The target was a putative nucleic acid-binding protein containing a PIN domain: MASFTLDTDIVIEVLRGNEKVIKKMNNLPLETYICITGLTVYELYKGTSFIGERQREQEVEEFIEHVEVFQLDEDIEKRAGKIYADLRKNGELISDADILIAATVLDNDSVLVTNNIDHFKRIKNLKIENWL

The starting design was an 87-residue minibinder: SNSEEALRQKYEIQELVEEKLEEAREDGDDDAEDFVEDIEEMLENLEERFIEVYKRLLEETGDDEEALEEAAGMVVLRFLPIKFMLQ

Backbone model:
Amino acid sequence: MASFTLDTDIVIEVLRGNEKVIKKMNNLPLETYICITGLTVYELYKGTSFIGERQREQEVEEFIEHVEVFQLDEDIEKRAGKIYADLRKNGELISDADILIAATVLDNDSVLVTNNIDHFKRIKNLKIENWL
Amino acid sequence: SNSEEALRQKYEIQELVEEKLEEAREDGDDDAEDFVEDIEEMLENLEERFIEVYKRLLEETGDDEEALEEAAGMVVLRFLPIKFMLQ
């Protein structure tokens, strides 16, 4: 069954109640897995900790409880290292965070959902959609 | 259980819908009323899809409790983002 992994910017739009993103998500078959990475979990809590708003943090907590979270492991970290080397060799580097997200998505045979198409399209075999 | 959580989410959303509809009508805001009615249609569609998935899982497994819990688990994940649209 298909699996979609939401980038941090997409999760933020879900939490903001973005109608377009939420309707796209709801139109997927119910059996579709909706996932995030452990890095996105970190990025969400980094944001809520800086702002300090309890309600936003509670919304993040509630969302995370209902999605699958893909964690880093050594196989993913090795893949990320190979992606880094390839991008550096070609002068196409993107952030370490984006490389780790892409490696996680690839290792889980998932589709990445992001608004940062230009960054992620540089990574071979990565399936990408933009729901914005 | 997933079925209890799904019902809790559904009732929370229904309460929010009632509040937003009342506000839209008091304000005379036709666009807000249309938005809330669109959400009601989404909820009806989601319930129909839940029933279809539940019936299919029941046929595949023959286990009512398992089919209900699995289908309910899927629908909880779809109710929650709708709540964010209303908040």

The binder lay against the target mainly through its second and third helices. The target offered a hydrophobic surface including Val14, Leu15, Ile22, Met25 and Ile34, a loop from Leu28 to Glu31, and a polar rim of Glu19, Lys23, Asn26, Glu62 and His66. All structures and effects described here came from computation, not experiment. Each trial made one mutation in the incumbent, the best binder up to that point.

In the first trial, the binder bearing arginine 78 to leucine was predicted to engage the target far less tightly than the incumbent. From the third helix, Arg78 had hydrogen-bonded to the backbone of the target's Met25, Leu28 and Pro29. Leucine, which has no side-chain donor, merely rested against Met25 and Leu30. The lost bonds probably explained the decline.

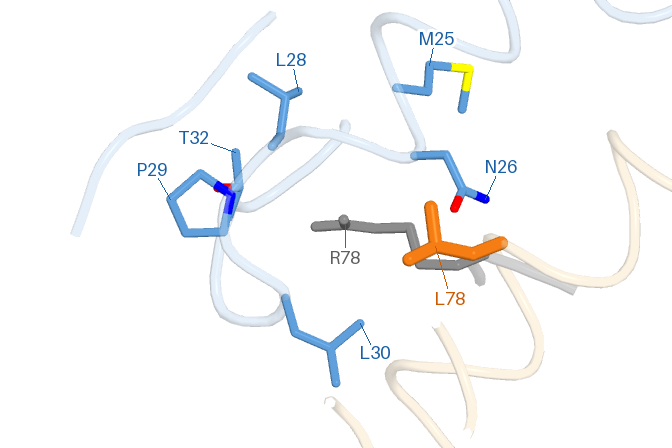
Arginine 78 to leucine beside the target's Met25, Leu28, Pro29 and Leu30, with the old side chain gray, the new one orange and target residues blue. Only one of the repeated predictions is pictured each time, with dashes for its possible hydrogen bonds; the discussion ignores those that don't recur across predictions.

With phenylalanine 35 changed to tyrosine, the modelled binder held the target much as before. Either ring, on the second helix, lay against the target's Glu19, and the added hydroxyl found no hydrogen-bond partner on the target.

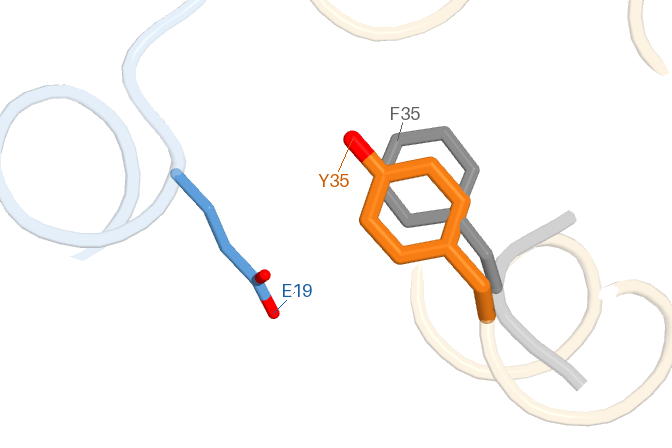
Phenylalanine 35 to tyrosine beside the target's Glu19.

Predicted binding by the arginine 56 to leucine variant trailed that of the incumbent. Arg56, on the second helix, had formed a salt bridge with the target's Glu31, whereas leucine made no lasting contact. The charge pair seemed worth keeping, and the starting design remained the incumbent.

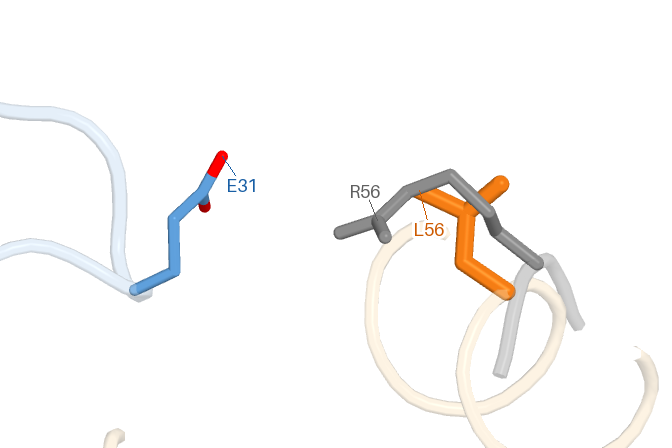
Arginine 56 to leucine beside the target's Glu31.

The binder bearing glutamine in place of arginine 49 was computed to engage the target more tightly and became the incumbent. Arg49, also on the second helix, had hydrogen-bonded to the backbone of the target's Asn26 and Leu28. Glutamine bonded to the backbone of Leu30 instead and still leaned on that residue. The binder's Val53 also reached target Glu31, and its Leu80 reached target Phe63. The shorter, neutral side chain may have let the helix settle more closely against the loop.

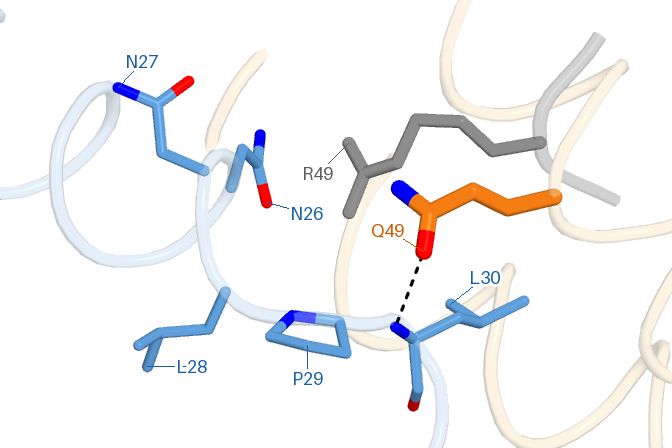
Arginine 49 to glutamine beside the target's Asn26, Leu28 and Leu30.

When phenylalanine 35 to tyrosine was tried on this new background, predicted binding was again about the same. The ring still touched only the target's Glu19, while the binder's Asp38 came near that like-charged residue. Phenylalanine was retained.

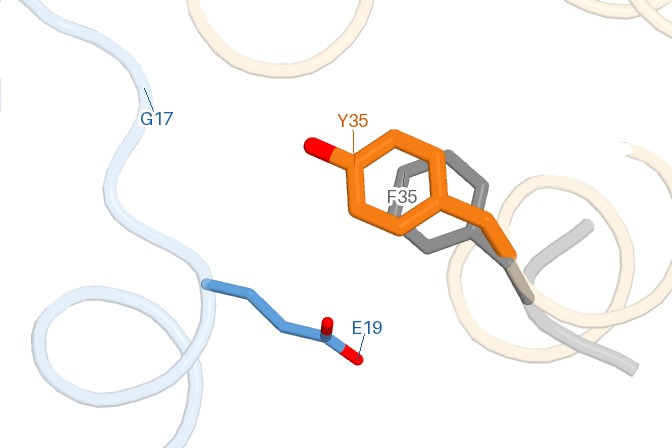
Phenylalanine 35 to tyrosine near the target's Gly17 and Glu19.

Modelled binding by the proline 81 to alanine variant surpassed that of the incumbent, and the mutation was carried forward. Proline had touched the target's Val14, Ile22 and Met25, but alanine touched only Ile22. The binder's Arg78 gained a bond to the target backbone at Asn26 and lost those at Met25 and Leu30, and Leu80 left target Phe63. These contacts did not readily explain the gain. Proline lacks the amide hydrogen that a regular helix needs, so removing it may have relaxed the third helix.

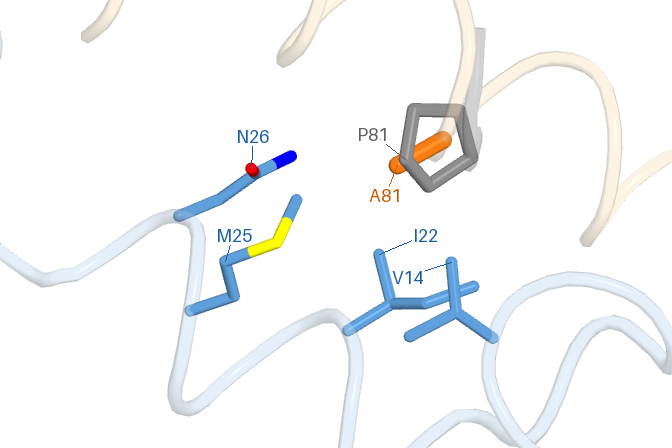
Proline 81 to alanine beside the target's Val14, Ile22 and Met25.

The binder bearing leucine 77 to valine was expected to engage the target about as tightly as the incumbent, which was kept. Leucine had reached from the third helix to the target's Ile34, Phe63, His66 and Val67, and valine kept only Phe63 and His66. The binder's Leu80 regained Phe63, perhaps offsetting the shorter reach.

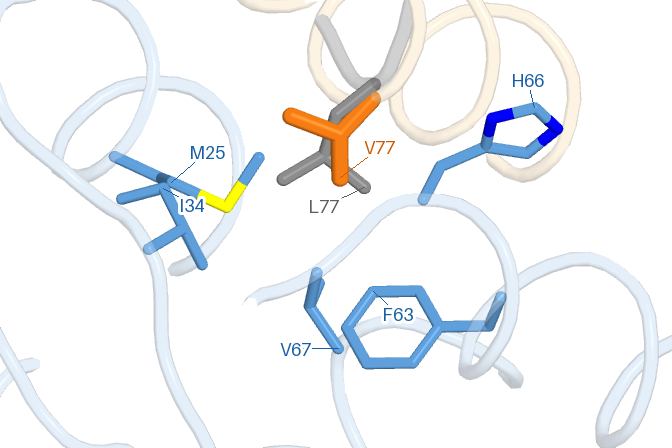
Leucine 77 to valine among the target's Ile34, Phe63, His66 and Val67.

With alanine 81 reduced to glycine, the model bound the target as before, and alanine stayed. Glycine only grazed the target's Ile22 and Met25. Its parity with alanine suggested that the earlier gain owed more to losing the proline ring than to adding a methyl group.

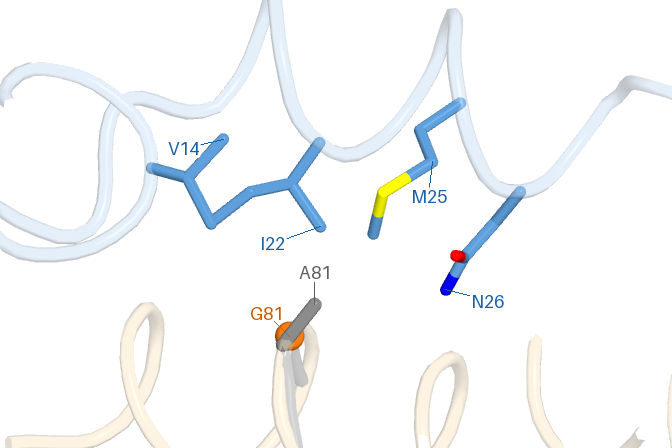
Alanine 81 to glycine near the target's Ile22 and Met25.

Computed binding by the methionine 85 to leucine variant resembled that of the incumbent. Near the end of the third helix, leucine preserved the contacts with the target's Glu19 and Ile22 but gave up Gly17. Either nonpolar side chain apparently covered this edge adequately.

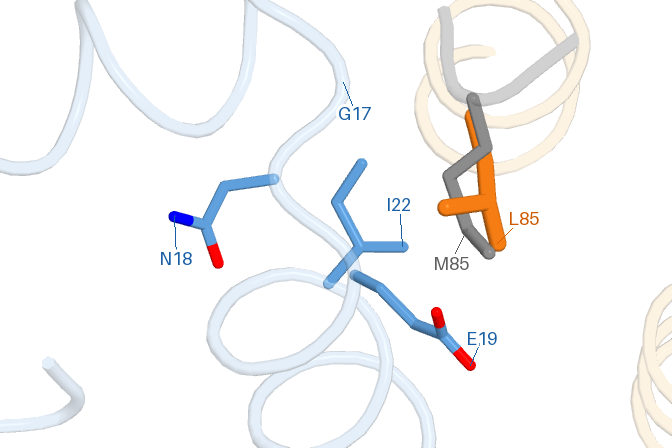
Methionine 85 to leucine beside the target's Gly17, Glu19 and Ile22.

Changing aspartate 38 to glutamate gave a binder predicted to hold on as tightly as the incumbent. On the second helix, both acids formed a salt bridge with the target's Lys23, but the longer one avoided the like charge of Glu19. The binder's Arg8 also paired with target Glu62, while Arg78 lost a bond to target Asn26. The tidier charge pairing brought no clear net benefit.

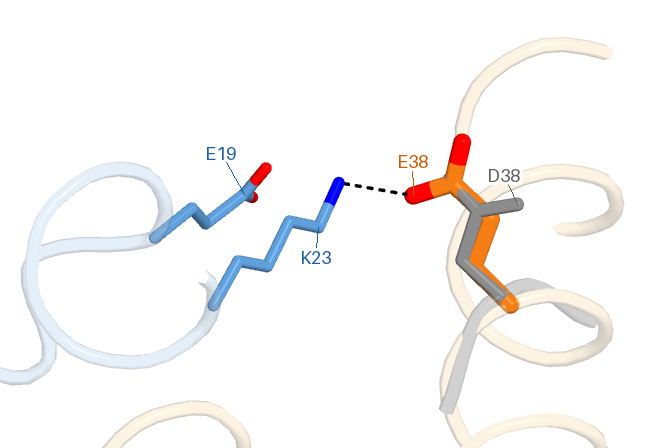
Aspartate 38 to glutamate near the target's Glu19 and Lys23.

Once methionine 42 was replaced by tyrosine, the binder was predicted to bind more loosely. Methionine, on the second helix, had rested against the target's Asn26. Tyrosine kept that contact and added a hydrogen bond to the Asn26 backbone, but the binder's Arg78 lost both its bonds to the same residue. The bulky ring may have displaced a more valuable partner.

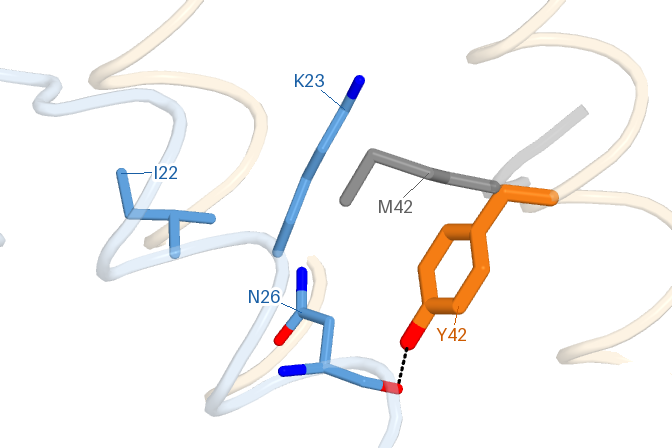
Methionine 42 to tyrosine beside the target's Lys23 and Asn26.

Expected binding by the glutamate 5 to glutamine variant matched that of the incumbent. On the first helix, Glu5 had sat near the like-charged Glu62 of the target, whereas the neutral amide hydrogen-bonded to both Glu62 and His66. The binder's Arg78 also switched backbone partners. The local improvement may have counted for little at the rim, where water competes for polar groups.

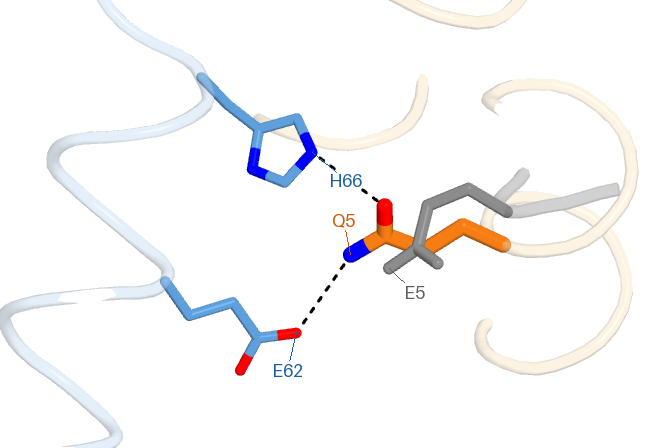
Glutamate 5 to glutamine beside the target's Glu62 and His66.

The binder bearing methionine 74 to arginine engaged the modelled target about as well as the incumbent, which still carried only Gln49 and Ala81 as changes. From the third helix, methionine had lain against the target's Leu30 and Glu31. Arginine kept the Leu30 contact and bonded to the backbone of Glu31 without forming a salt bridge, in what seemed an even exchange.

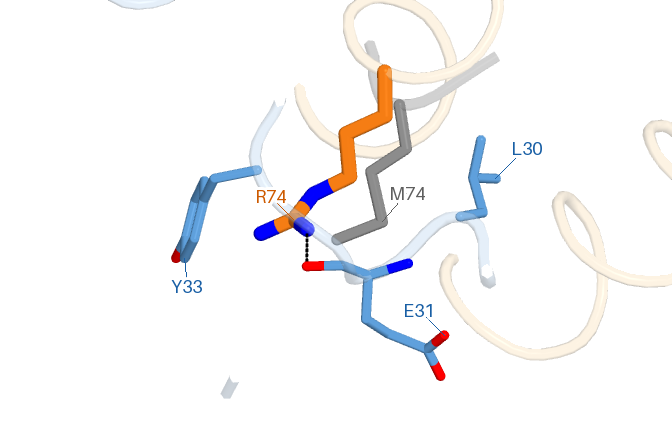
Methionine 74 to arginine beside the target's Leu30 and Glu31.

With valine 76 changed to histidine, the binder was computed to bind more tightly and became the incumbent. Both side chains, on the third helix, rested against the target's His66. The binder's Leu80 regained target Phe63, Glu5 no longer crowded target Glu62, and Gln9 lost its hydrogen bond to that glutamate. A flat imidazole may have fitted against His66 better than branched valine, although the contacts did not establish the cause.

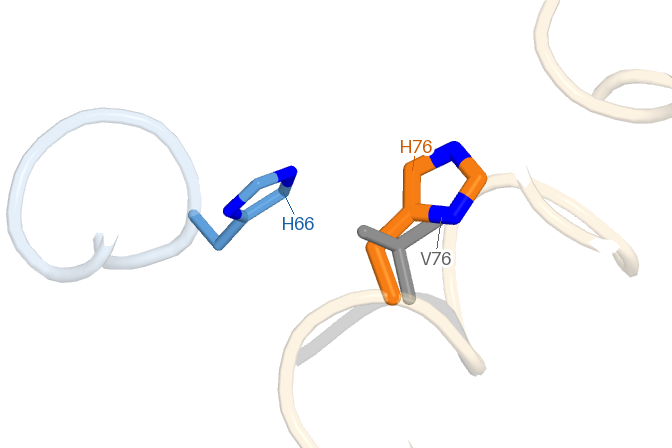
Valine 76 to histidine beside the target's His66.

Predicted binding by the arginine 78 to lysine variant resembled that of the incumbent, and arginine was retained. Lysine preserved the bonds to the target's Asn26 and Leu28 and the packing against Asn26 and Leu30, losing the bond to Pro29. Read alongside the leucine result, this suggested that the position needed a long, positively charged donor, though not necessarily arginine.

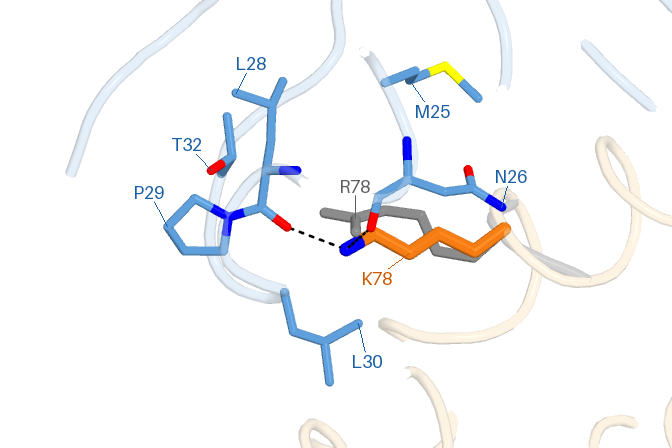
Arginine 78 to lysine beside the target's Asn26, Leu28, Pro29 and Leu30.

The binder bearing leucine 77 to aspartate was predicted to engage the target less tightly than the incumbent. Aspartate still touched the target's Met25, Ile34 and His66 but lost Phe63 and Val67, and the neighboring Arg78 lost its bonds to target Asn26 and Leu28. Since valine had been tolerated, the likely cost was placing a charge among nonpolar residues, more than shortening the side chain.

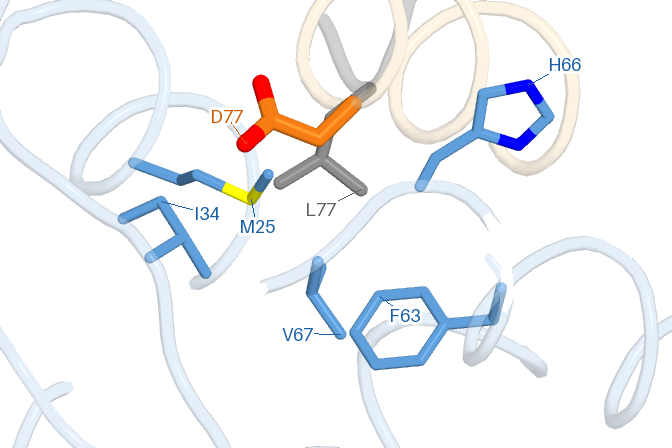
Leucine 77 to aspartate among the target's Met25, Ile34, Phe63, His66 and Val67.

The best design overall combined arginine 49 to glutamine, proline 81 to alanine and valine 76 to histidine. Its interface was modelled with confidence, and its predicted binding was far better than that of the starting design.

Its sequence was: SNSEEALRQKYEIQELVEEKLEEAREDGDDDAEDFVEDIEEMLENLEEQFIEVYKRLLEETGDDEEALEEAAGMVHLRFLAIKFMLQ

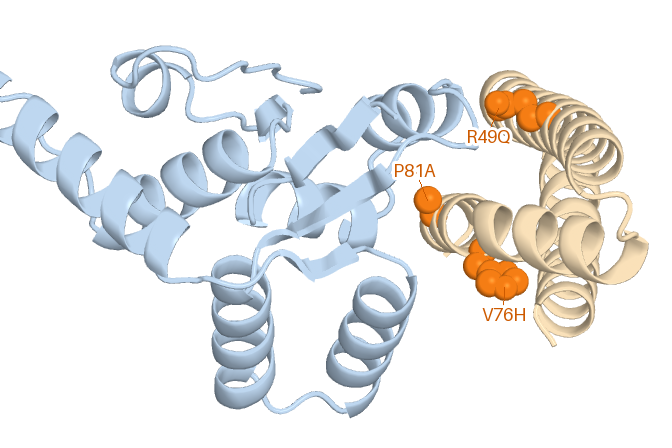
The final complex, with the target pale blue, the binder pale orange and the side chains that differ from the start shown as orange spheres.

Against this target, the predictions favored a long, basic side chain at binder position 78 to bond with the target backbone around Asn26 and Leu28, glutamine at 49 against Leu30, and arginine at 56 to pair with Glu31. Along the third helix they favored histidine at 76 against the target's His66, leucine or valine at 77, and a small residue other than proline at 81. Binder Leu80 and Phe84 supplied further packing but were never varied, while positions 5, 35, 38, 74 and 85 accepted the alternatives tried without clear gain. The changes to avoid were leucine at 56 or 78, an acid at 77, and tyrosine at 42, whose new hydrogen bond came with the loss of those between binder Arg78 and target Asn26.